# Changes to an antibody Fv against Caldisphaera Gar1

The starting design is an antibody Fv that sits across strands and loops of the H/ACA RNA-protein complex protein Gar1 from Caldisphaera. Every structure and effect described here is computed, and none is measured.

Target: MYNKKGEVLLPVPSNKKLELLGKPRNIIFNYILVNIENKGLKLKINSNVYDSKFNLIGKISDIIGNVNKPYAVVKLSKDKINMNDVFFVEVKRYWNRYHKR

Starting design: VH: QVQLVQSGAEMKKPGSSVKVSCKASGGTLSDYAIDWVRQAPGQGLEWMGGISMDDGGSKYAEKFQGRLTITADRATNTAYMELSSLRFEDTAIYYCARESDYGLSSGLFEYWGQGTLVTVSS VL: DIVMTQSPLSLPVTPGEPASISCRSNQSAIDSNGNNALNWYLQRPGQSPQVLIYFASINFPGVPDRFSGSGSGTDFTLKISRVEAEDVGVYYCMQTTQDTDTFGPGTKVDIK

Here is the predicted structure of the unmutated complex.
């Protein structure tokens, strides 16, 4: 029994989750530049990137720009990209807001 | 897909208590927050409080402090709310909601229960 | 206490035309990370609420592009570029920047 992402449907805690990355800026060859629109996000190189339908689109290759307007460089793993979409990145799980210390 | 199923409608007298359950299927609540939101007839949404399913940490809206208790049972994948000292104005539909996986955002209620009507009348 | 207001409270619309809903907070909705912690929900008649927008401007996955959010700090707007029949319902903004959440009073969108 698996969901659309191939995950087991029974309760299994995960150390990783999806967080908002941002909206695409432009494609250059097999890379896409993505505005980083989630302040507080801690990106790691090689993290998986997904579209809004949870399809894997690629991996973080680099982070560029200045501290006020950073961009993620994503190495694409698929050809068709919806430039009106919003992208998400797999990160280490954060605590929910009610969590005790 | 995650579904939240709440306990059935309740008819209560003023001064009594009500306990509403919220059970998840198709996914775990274990590391998530569950929130309770109510809606009086013809009125808007009102956040009541929430709980961390992993350790029971909770917060309550000030107006419910002292008569609302939210609890979690991780073994049964179920959250509960209990509202005591019921008044006529507590007549409402009570919803549970699970917060999203997108953890830098709070108050993002991705999944909602079907609602539980609680009617307080003499 | 945080107070949220919405304008208008009732919005009759013609299908195919745009709609715009204003939300205002008496305190900044910018959270400790610097994000606008302002979400939008739709409650269709007889249904539980559903999330549309978070961080003021980000469509939740699966929400159609005709919905868009904007604004920062205390003033926020939800727009529907071309209203469809299934867009009927009550729209709520909600701030989530402090220990507590606060919904706006709601804007009822109905086909005239």
């Amino acid at each position: 029994m698996y969901n659309k992402k191939g995950e087991v449907l029974l309760p299994v805690p995960s150390n990783k989750k999806l967080e908002l990355l941002g909206k695409p800026r432009n494609i250059i060859f097999n890379y896409i530049l993505v505005n980083i629109e989630n302040k507080g996000l801690k990106l790691k190189i090689n993290s998986n990137v997904y579209d809004s339908k949870f399809n894997l689109i690629g991996k973080i290759s680099d982070i560029i720009g200045n501290v006020n307007k950073p961009y993620a460089v994503v190495k694409l793993s698929k050809d068709k990209i919806n430039m009106n979409d919003v992208f998400f990145v797999e990160v280490k799980r954060y605590w929910n807001r009610y969590h005790k210390r | 897909q995650v579904q939240l199923v709440q306990s059935g409608a309740e008819m209560k007298k003023p001064g009594s208590s009500v306990k509403v359950s919220c059970k998840a299927s198709g996914g775990t609540l274990s590391d998530y927050a569950i929130d309770w939101v109510r809606q009086a007839p013809g009125q808007g949404l009102e956040w009541m409080g929430g709980i961390s399913m992993d350790d029971g940490g909770s917060k309550y809206a000030e107006k419910f402090q002292g008569r609302l208790t939210i609890t979690a049972d991780r073994a049964t994948n179920t959250a509960y709310m209990e509202l005591s000292s019921l008044r006529f104005e507590d007549t409402a539909i009570y919803y549970c909601a699970r917060e999203s996986d997108y953890g830098l955002s709070s108050g993002l209620f991705e999944y909602w229960g079907q609602g539980t009507l609680v009617t307080v009348s003499s | 206490d945080i107070v949220m207001t919405q304008s208008p409270l009732s919005l009759p619309v013609t299908p195919g035309e745009p709609a715009s809903i204003s939300c205002r907070s008496n305190q900044s909705a910018i959270d400790s990370n610097g994000n606008n912690a302002l979400n939008w929900y739709l409650q269709r008649p007889g249904q539980s609420p559903q999330v549309l927008i978070y961080f003021a401007s980000i469509n939740f996955p699966g929400v159609p592009d005709r919905f868009s959010g904007s604004g920062s700090g205390t003033d926020f707007t939800l727009k529907i570029s071309r209203v469809e029949a299934e867009d009927v319902g009550v729209y709520y903004c909600m701030q989530t920047t402090q220990d507590t959440d606060t919904f706006g009073p709601g804007t009822k969108v109905d086909i005239k």

H: and L: mark the binder's heavy and light chains, each numbered sequentially; target residues have no prefix. H:D35, H:E99 and L:D101 form salt bridges with R97, while CDR-H2 lies along Y98, H99 and K100. CDR-H3 and CDR-L2 cover the hydrophobic L18, L20 and F88. Each design is made from, and compared with, the best so far, called the template.

## H:G107R

H:G107R is expected to enhance affinity. The CDR-H3 glycine only grazes R97, whereas arginine lies against it despite their like charges. The pose shifts, costing H:E99 its salt bridge but giving H:Y102 and H:L104 backbone hydrogen bonds with L18. These bonds and the added packing may outweigh the repulsion. This design becomes the template.

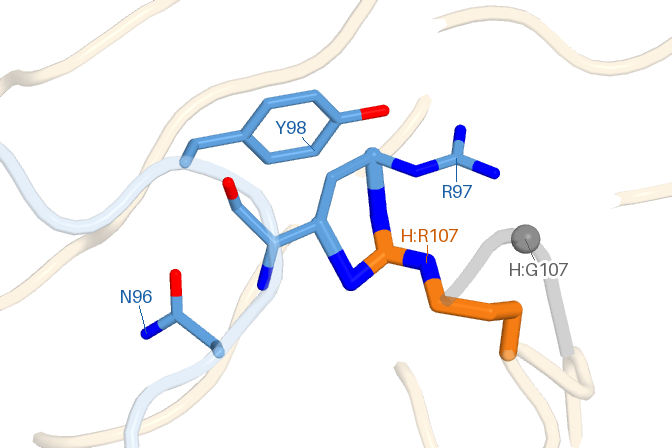
H:G107R is shown beside N96, R97 and Y98, with the old side chain gray, the new one orange and target residues blue. Dashes in these pictures mark polar contacts in a single prediction; some don't hold up in repeat predictions, and the text doesn't count them.

## H:L29Y

H:L29Y is expected to hurt. In CDR-H1, leucine has no steady target contact, and tyrosine reaches S14 and R93. However, hydrogen bonds to K17, Y94 and L18 disappear elsewhere, which may cost more than the ring adds. The template stays.

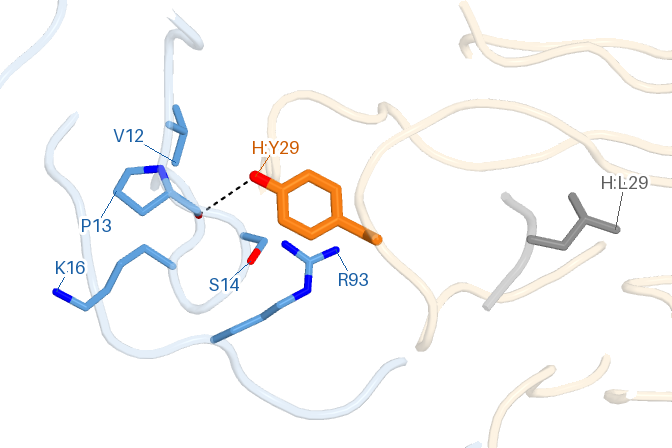
H:L29Y is shown near S14 and R93, with the old binder laid onto the new pose.

## H:D55Y

H:D55Y is expected to leave affinity about the same, and is not kept. Tyrosine still touches H99 from CDR-H2 but gives up the aspartate's hydrogen bonds to H99 and K100. H:S52 and H:D54 lose hydrogen bonds too; ring packing and a new bond from H:G103 to Y94 may compensate.

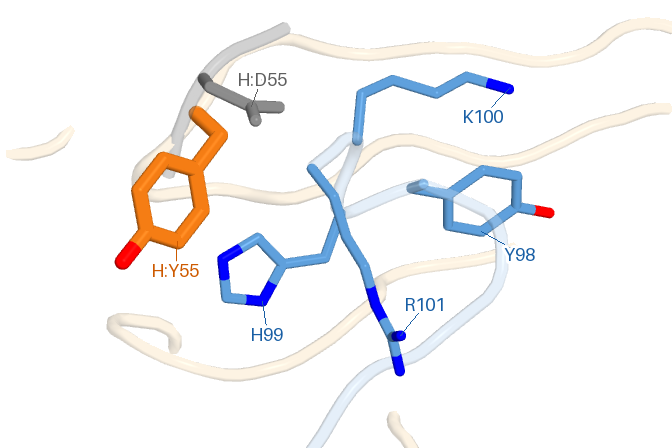
H:D55Y is shown beside H99 and K100.

## H:L29Y, H:S30N, H:Y102P and L:D101P

Together, H:L29Y, H:S30N, H:Y102P and L:D101P are expected to help. In a shifted pose, H:Y29 rests on S14 and N15, while H:N30, like the serine, has no lasting contact. H:P102 lacks an amide hydrogen and loses the backbone bond with L18, but nestles against K16, L18 and F54. L:P101 gives up the salt bridge to R97, H:E99 regains its own, and H:D31 pairs with K17.

No single change can take the credit, though the contrast with H:L29Y alone suggests that context matters. All four join H:G107R in the template.

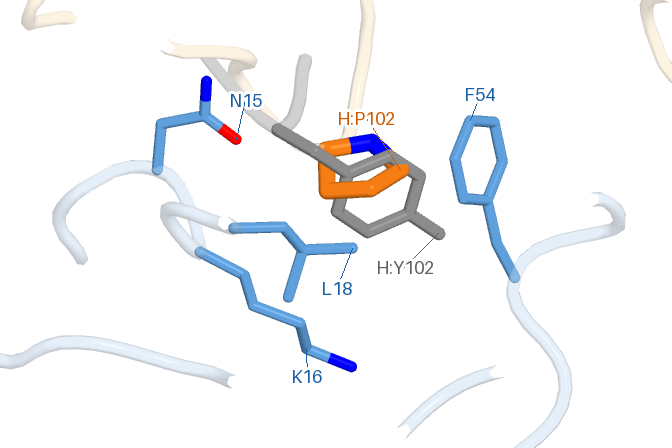
H:Y102P is shown with K16, L18 and F54.

## H:Y29N, H:P102V, H:S105N and L:Y54G

The set H:Y29N, H:P102V, H:S105N and L:Y54G is expected to reduce affinity, and is dropped. H:N29 touches N15 and K17, H:V102 keeps L18 and F54, and H:N105 trades a hydrogen bond with E19 for bonds to the W95 and R97 backbone. Glycine removes the framework tyrosine's contacts with S52, F54 and F88. That lost ring may contribute, as may the salt bridges to K17 and R97 that break as the pose moves.

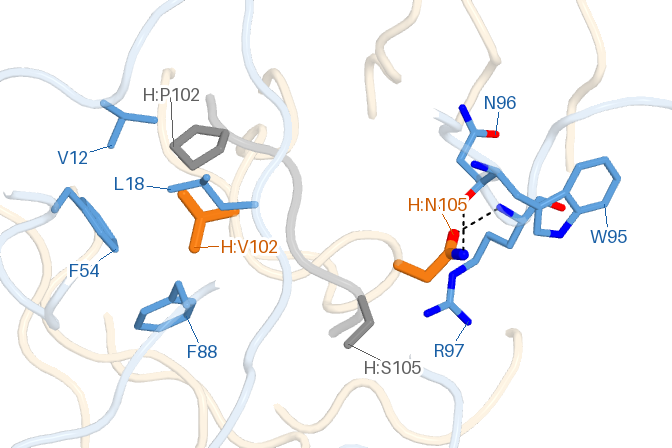
H:P102V and H:S105N are shown near L18, F54, W95 and R97, with the old binder laid onto the new pose.

## H:S52N

Little difference in affinity is expected from H:S52N. Both small polar side chains lie against Y98, and asparagine bonds to the R97 backbone where serine bonds to H99. The exchange appears even, and the template keeps serine.

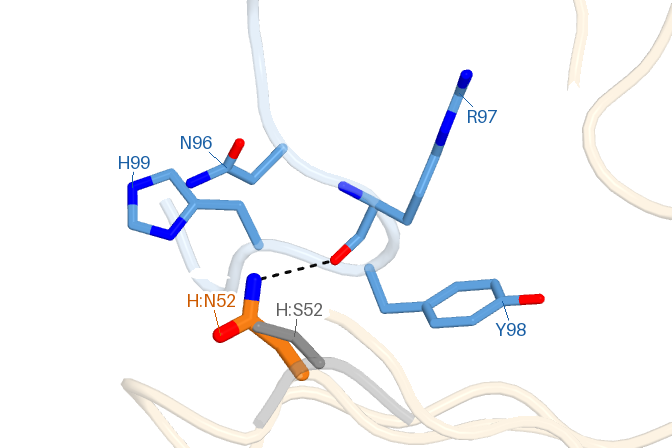
H:S52N is shown with R97, Y98 and H99.

## L:I58T

L:I58T is expected to reduce affinity sharply. Isoleucine in CDR-L2 covers V86 and F88, while the smaller, polar threonine touches L20 instead. The Fv repositions and loses the K17 salt bridge, suggesting that this hydrophobic contact helps set the whole pose. Isoleucine stays.

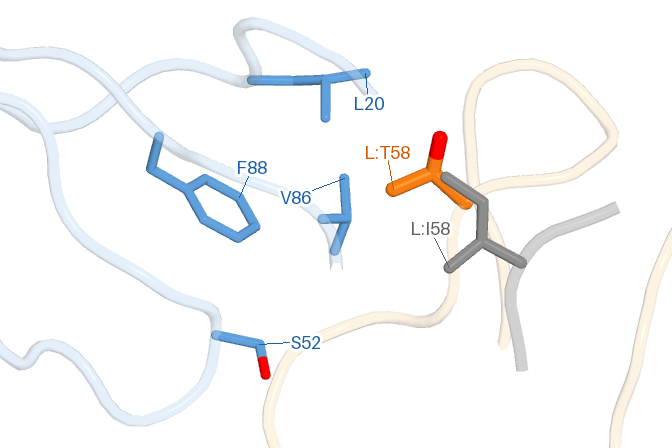
L:I58T is shown with L20, V86 and F88.

## H:D55N, H:S58V, H:G103P and L:N35P

Combining H:D55N, H:S58V, H:G103P and L:N35P is expected to hurt greatly, so the template stands. H:G103 makes backbone hydrogen bonds with K16 and L18; proline, which cannot donate one, keeps only L18. H:N55 loses packing against H99 and K100, while H:V58 and L:P35 contact much what their predecessors do. The K17 salt bridge also goes, and the cause cannot be assigned to one change.

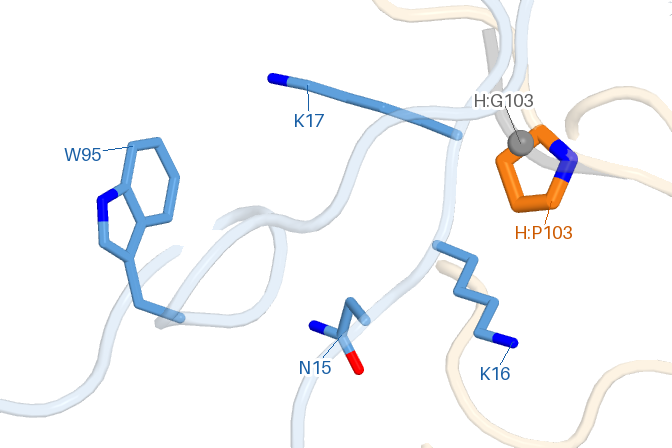
H:G103P is shown near K16, K17 and W95.

## H:T28I, H:I51T, H:S100A and L:N35D

H:T28I, H:I51T, H:S100A and L:N35D are expected to reduce affinity severely, and none is kept. In the template, the three heavy-chain residues have little or no target contact, and L:N35 rests on L20. A charge beside that leucine could be unfavorable, but the design cannot be placed reliably, so contacts offer no explanation.

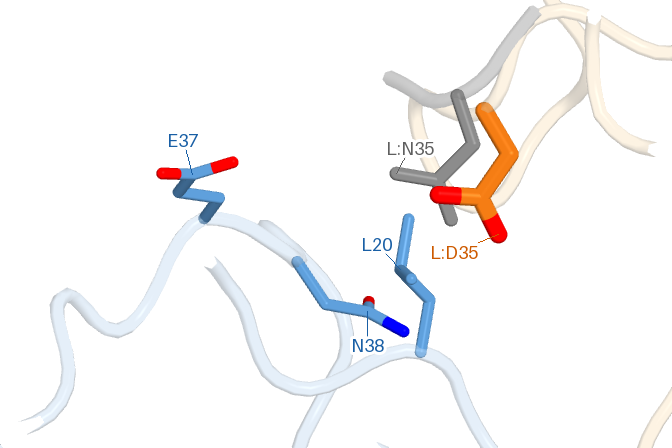
L:N35D is shown near L20, E37 and N38, laid onto the template's pose.

## H:G103F, H:S105L, L:N35V and L:F55S

The design with H:G103F, H:S105L, L:N35V and L:F55S is expected to hurt binding badly and is set aside. Its pose is uncertain. Chemically, it adds bulk where glycine pairs with the target backbone, removes the hydroxyl that bonds to E19, alters a neighbor of L20 and strips a ring from L20 and F88. Any of these could matter.

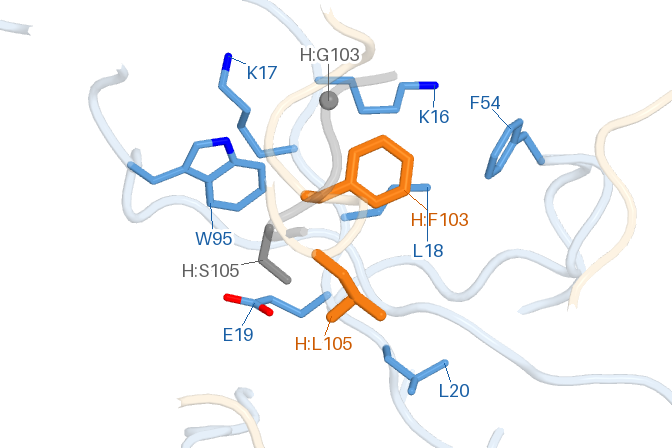
H:G103F and H:S105L are shown near K16, L18, E19 and W95, laid onto the template's pose.

## H:N30D, H:G57L, H:S100G and L:D99Q

Jointly, H:N30D, H:G57L, H:S100G and L:D99Q are expected to reduce affinity greatly. H:L57 turns glancing contact into packing along Y98, H99 and K100, and L:Q99 bonds to the R97 backbone; the other two positions remain unengaged. Yet the pose moves, parting H:D31 from K17 and H:S52 from Y98 and H99. The local gains apparently fall short, and the template stays.

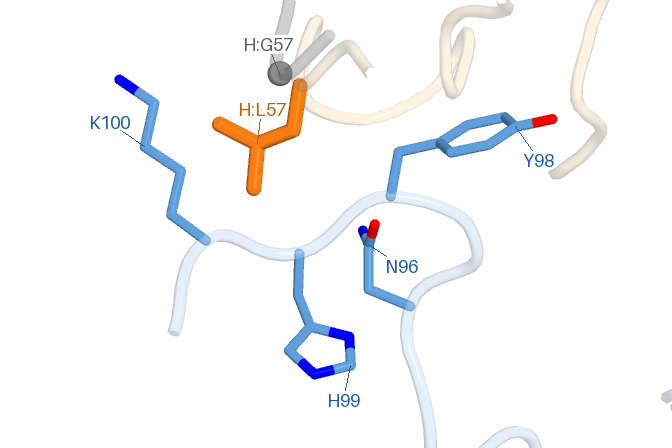
H:G57L is shown beside Y98, H99 and K100.

## H:S52I

H:S52I is expected to hurt severely and is rejected. Serine sits against Y98 and bonds to H99, but with isoleucine no dependable pose emerges. Since asparagine is tolerated, the site probably needs a compact hydrogen-bonding side chain.

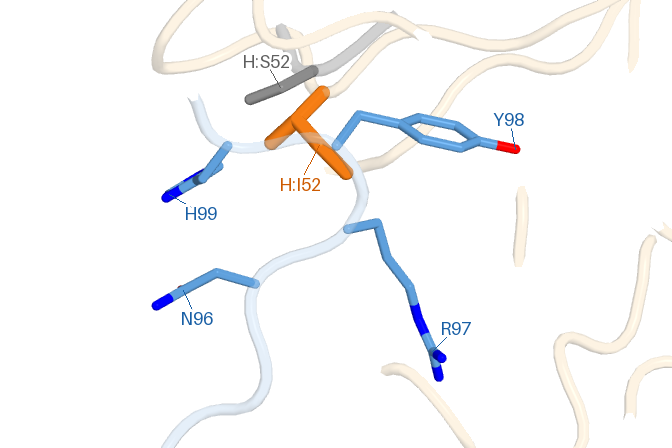
H:S52I is shown near Y98 and H99, laid onto the template's pose.

## H:S100N

H:S100N is expected to reduce affinity by a wide margin, so serine stays. This CDR-H3 serine has no stable target contact, and asparagine merely brushes F54, so direct contacts explain little. Elsewhere, bonds to K17, H99 and R97 give way to contacts with N96, perhaps through altered loop shape.

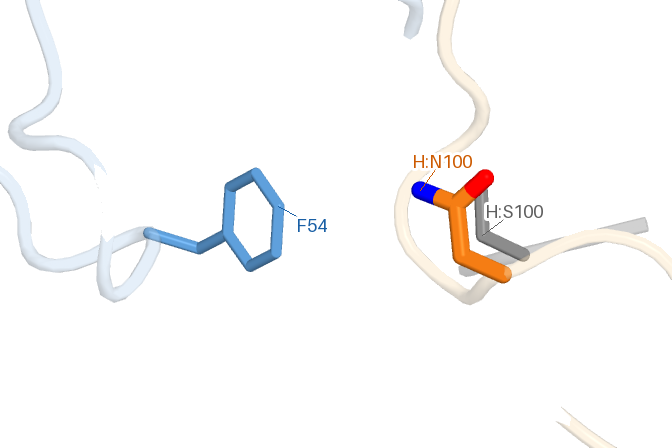
H:S100N is shown near F54.

## H:N30H, H:D54A, H:K59R and H:P102F

As a group, H:N30H, H:D54A, H:K59R and H:P102F are expected to hurt greatly and are dropped. Alanine loses the aspartate's hydrogen bond to H99, and phenylalanine keeps L18 and F54 but not K16. H:R59 still meets Y98, and H:H30 stays unengaged. The K17 salt bridge and H:G103's bond with K16 also vanish, so the damage may be shared between two patches.

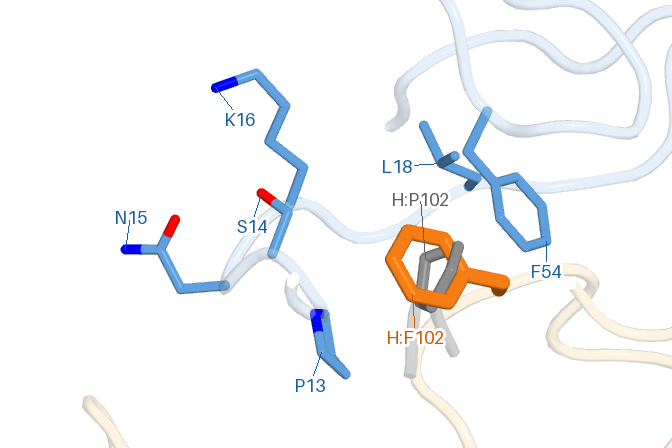
H:P102F is shown with K16, L18 and F54.

## H:Y29M, H:I51L, H:L104Y and L:Y54V

H:Y29M, H:I51L, H:L104Y and L:Y54V are expected to reduce affinity steeply. H:M29 leaves S14 and N15, and H:L51 remains marginal. H:Y104 keeps F88 but exchanges F54 for E19 and L20, while L:V54 loses S52, F54 and F88. Thinner cover of F54 may contribute to the shifted pose. The template is unchanged.

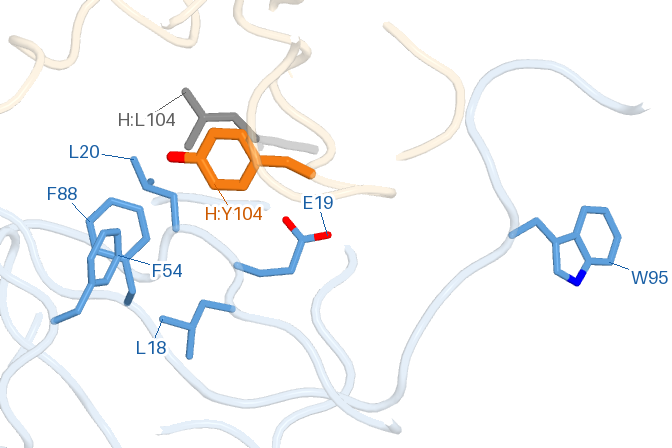
H:L104Y is shown with E19, L20, F54 and F88.

## H:Y29I

On its own, H:Y29I is expected to hurt badly. It removes the ring lying on S14 and N15, and the resulting pose is unresolved. Tyrosine is retained and seems important in this template, although leucine is preferred in the earlier one.

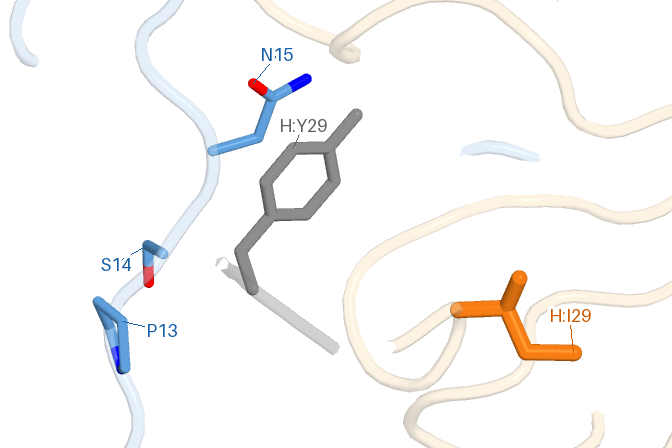
H:Y29I is shown near P13, S14 and N15, laid onto the template's pose.

## L:F55W

L:F55W is expected to reduce affinity strongly and is not adopted. Phenylalanine spans L20 and F88, whereas tryptophan meets L20 and N38. The pose shifts, breaking contacts with K16, K17 and H99, which suggests that the larger ring does not fit the same place.

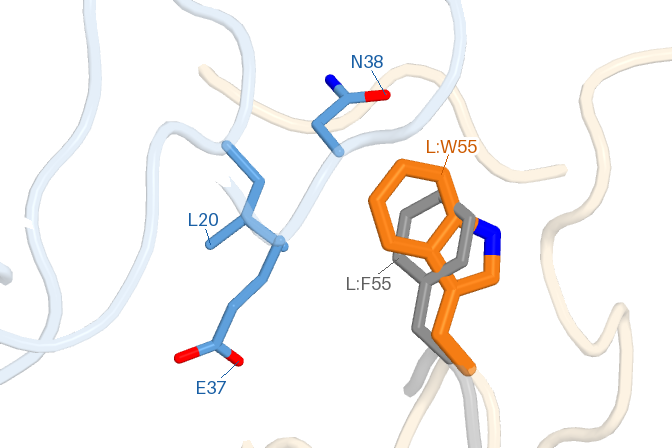
L:F55W is shown near L20 and N38, with the old binder laid onto the new pose.

## The final design

The best design carries H:L29Y, H:S30N, H:Y102P, H:G107R and L:D101P. It is predicted to bind far better than the start, with a confidently modelled interface.

Final design: VH: QVQLVQSGAEMKKPGSSVKVSCKASGGTYNDYAIDWVRQAPGQGLEWMGGISMDDGGSKYAEKFQGRLTITADRATNTAYMELSSLRFEDTAIYYCARESDPGLSSRLFEYWGQGTLVTVSS VL: DIVMTQSPLSLPVTPGEPASISCRSNQSAIDSNGNNALNWYLQRPGQSPQVLIYFASINFPGVPDRFSGSGSGTDFTLKISRVEAEDVGVYYCMQTTQDTPTFGPGTKVDIK

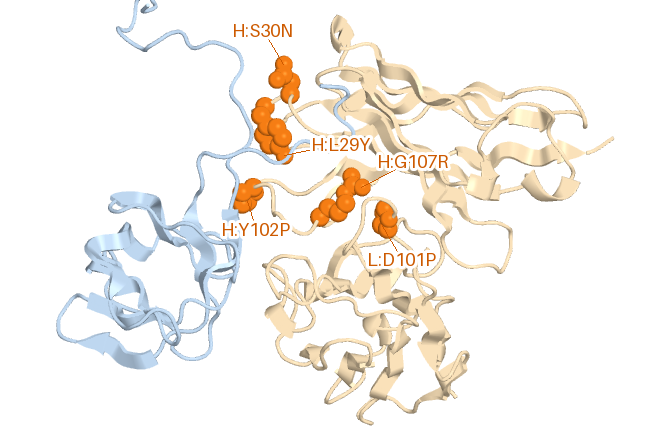
The final complex is shown with the target pale blue, the binder pale orange and side chains that differ from the start as orange spheres.

## What the predictions favor

On the hydrophobic surface of L20, F54, V86 and F88, the predictions favor closely fitting nonpolar side chains. Single changes support L:I58 over threonine and L:F55 over tryptophan. H:L104 and L:Y54 also cover this surface, though they are changed only in groups.

Along S14 to E19, the favored design places H:Y29 on the loop, acidic H:D31 against K17, H:P102 and H:G103 against K16 and L18, and the H:S105 hydroxyl at E19. The tyrosine is favored only alongside its accompanying changes.

From R97 to K100, the favored partners are mostly polar: H:E99 for the salt bridge, H:R107 for packing, H:D35 and H:D54 for hydrogen bonds, and serine or asparagine at H:52. H:D55 tolerates tyrosine.

The predictions argue against isoleucine at H:29 or H:52, and against replacing H:S100 despite its lack of steady contact. They also disfavor new contacts gained at the expense of the overall pose, whose disturbance repeatedly coincides with loss of the salt bridge between H:D31 and K17.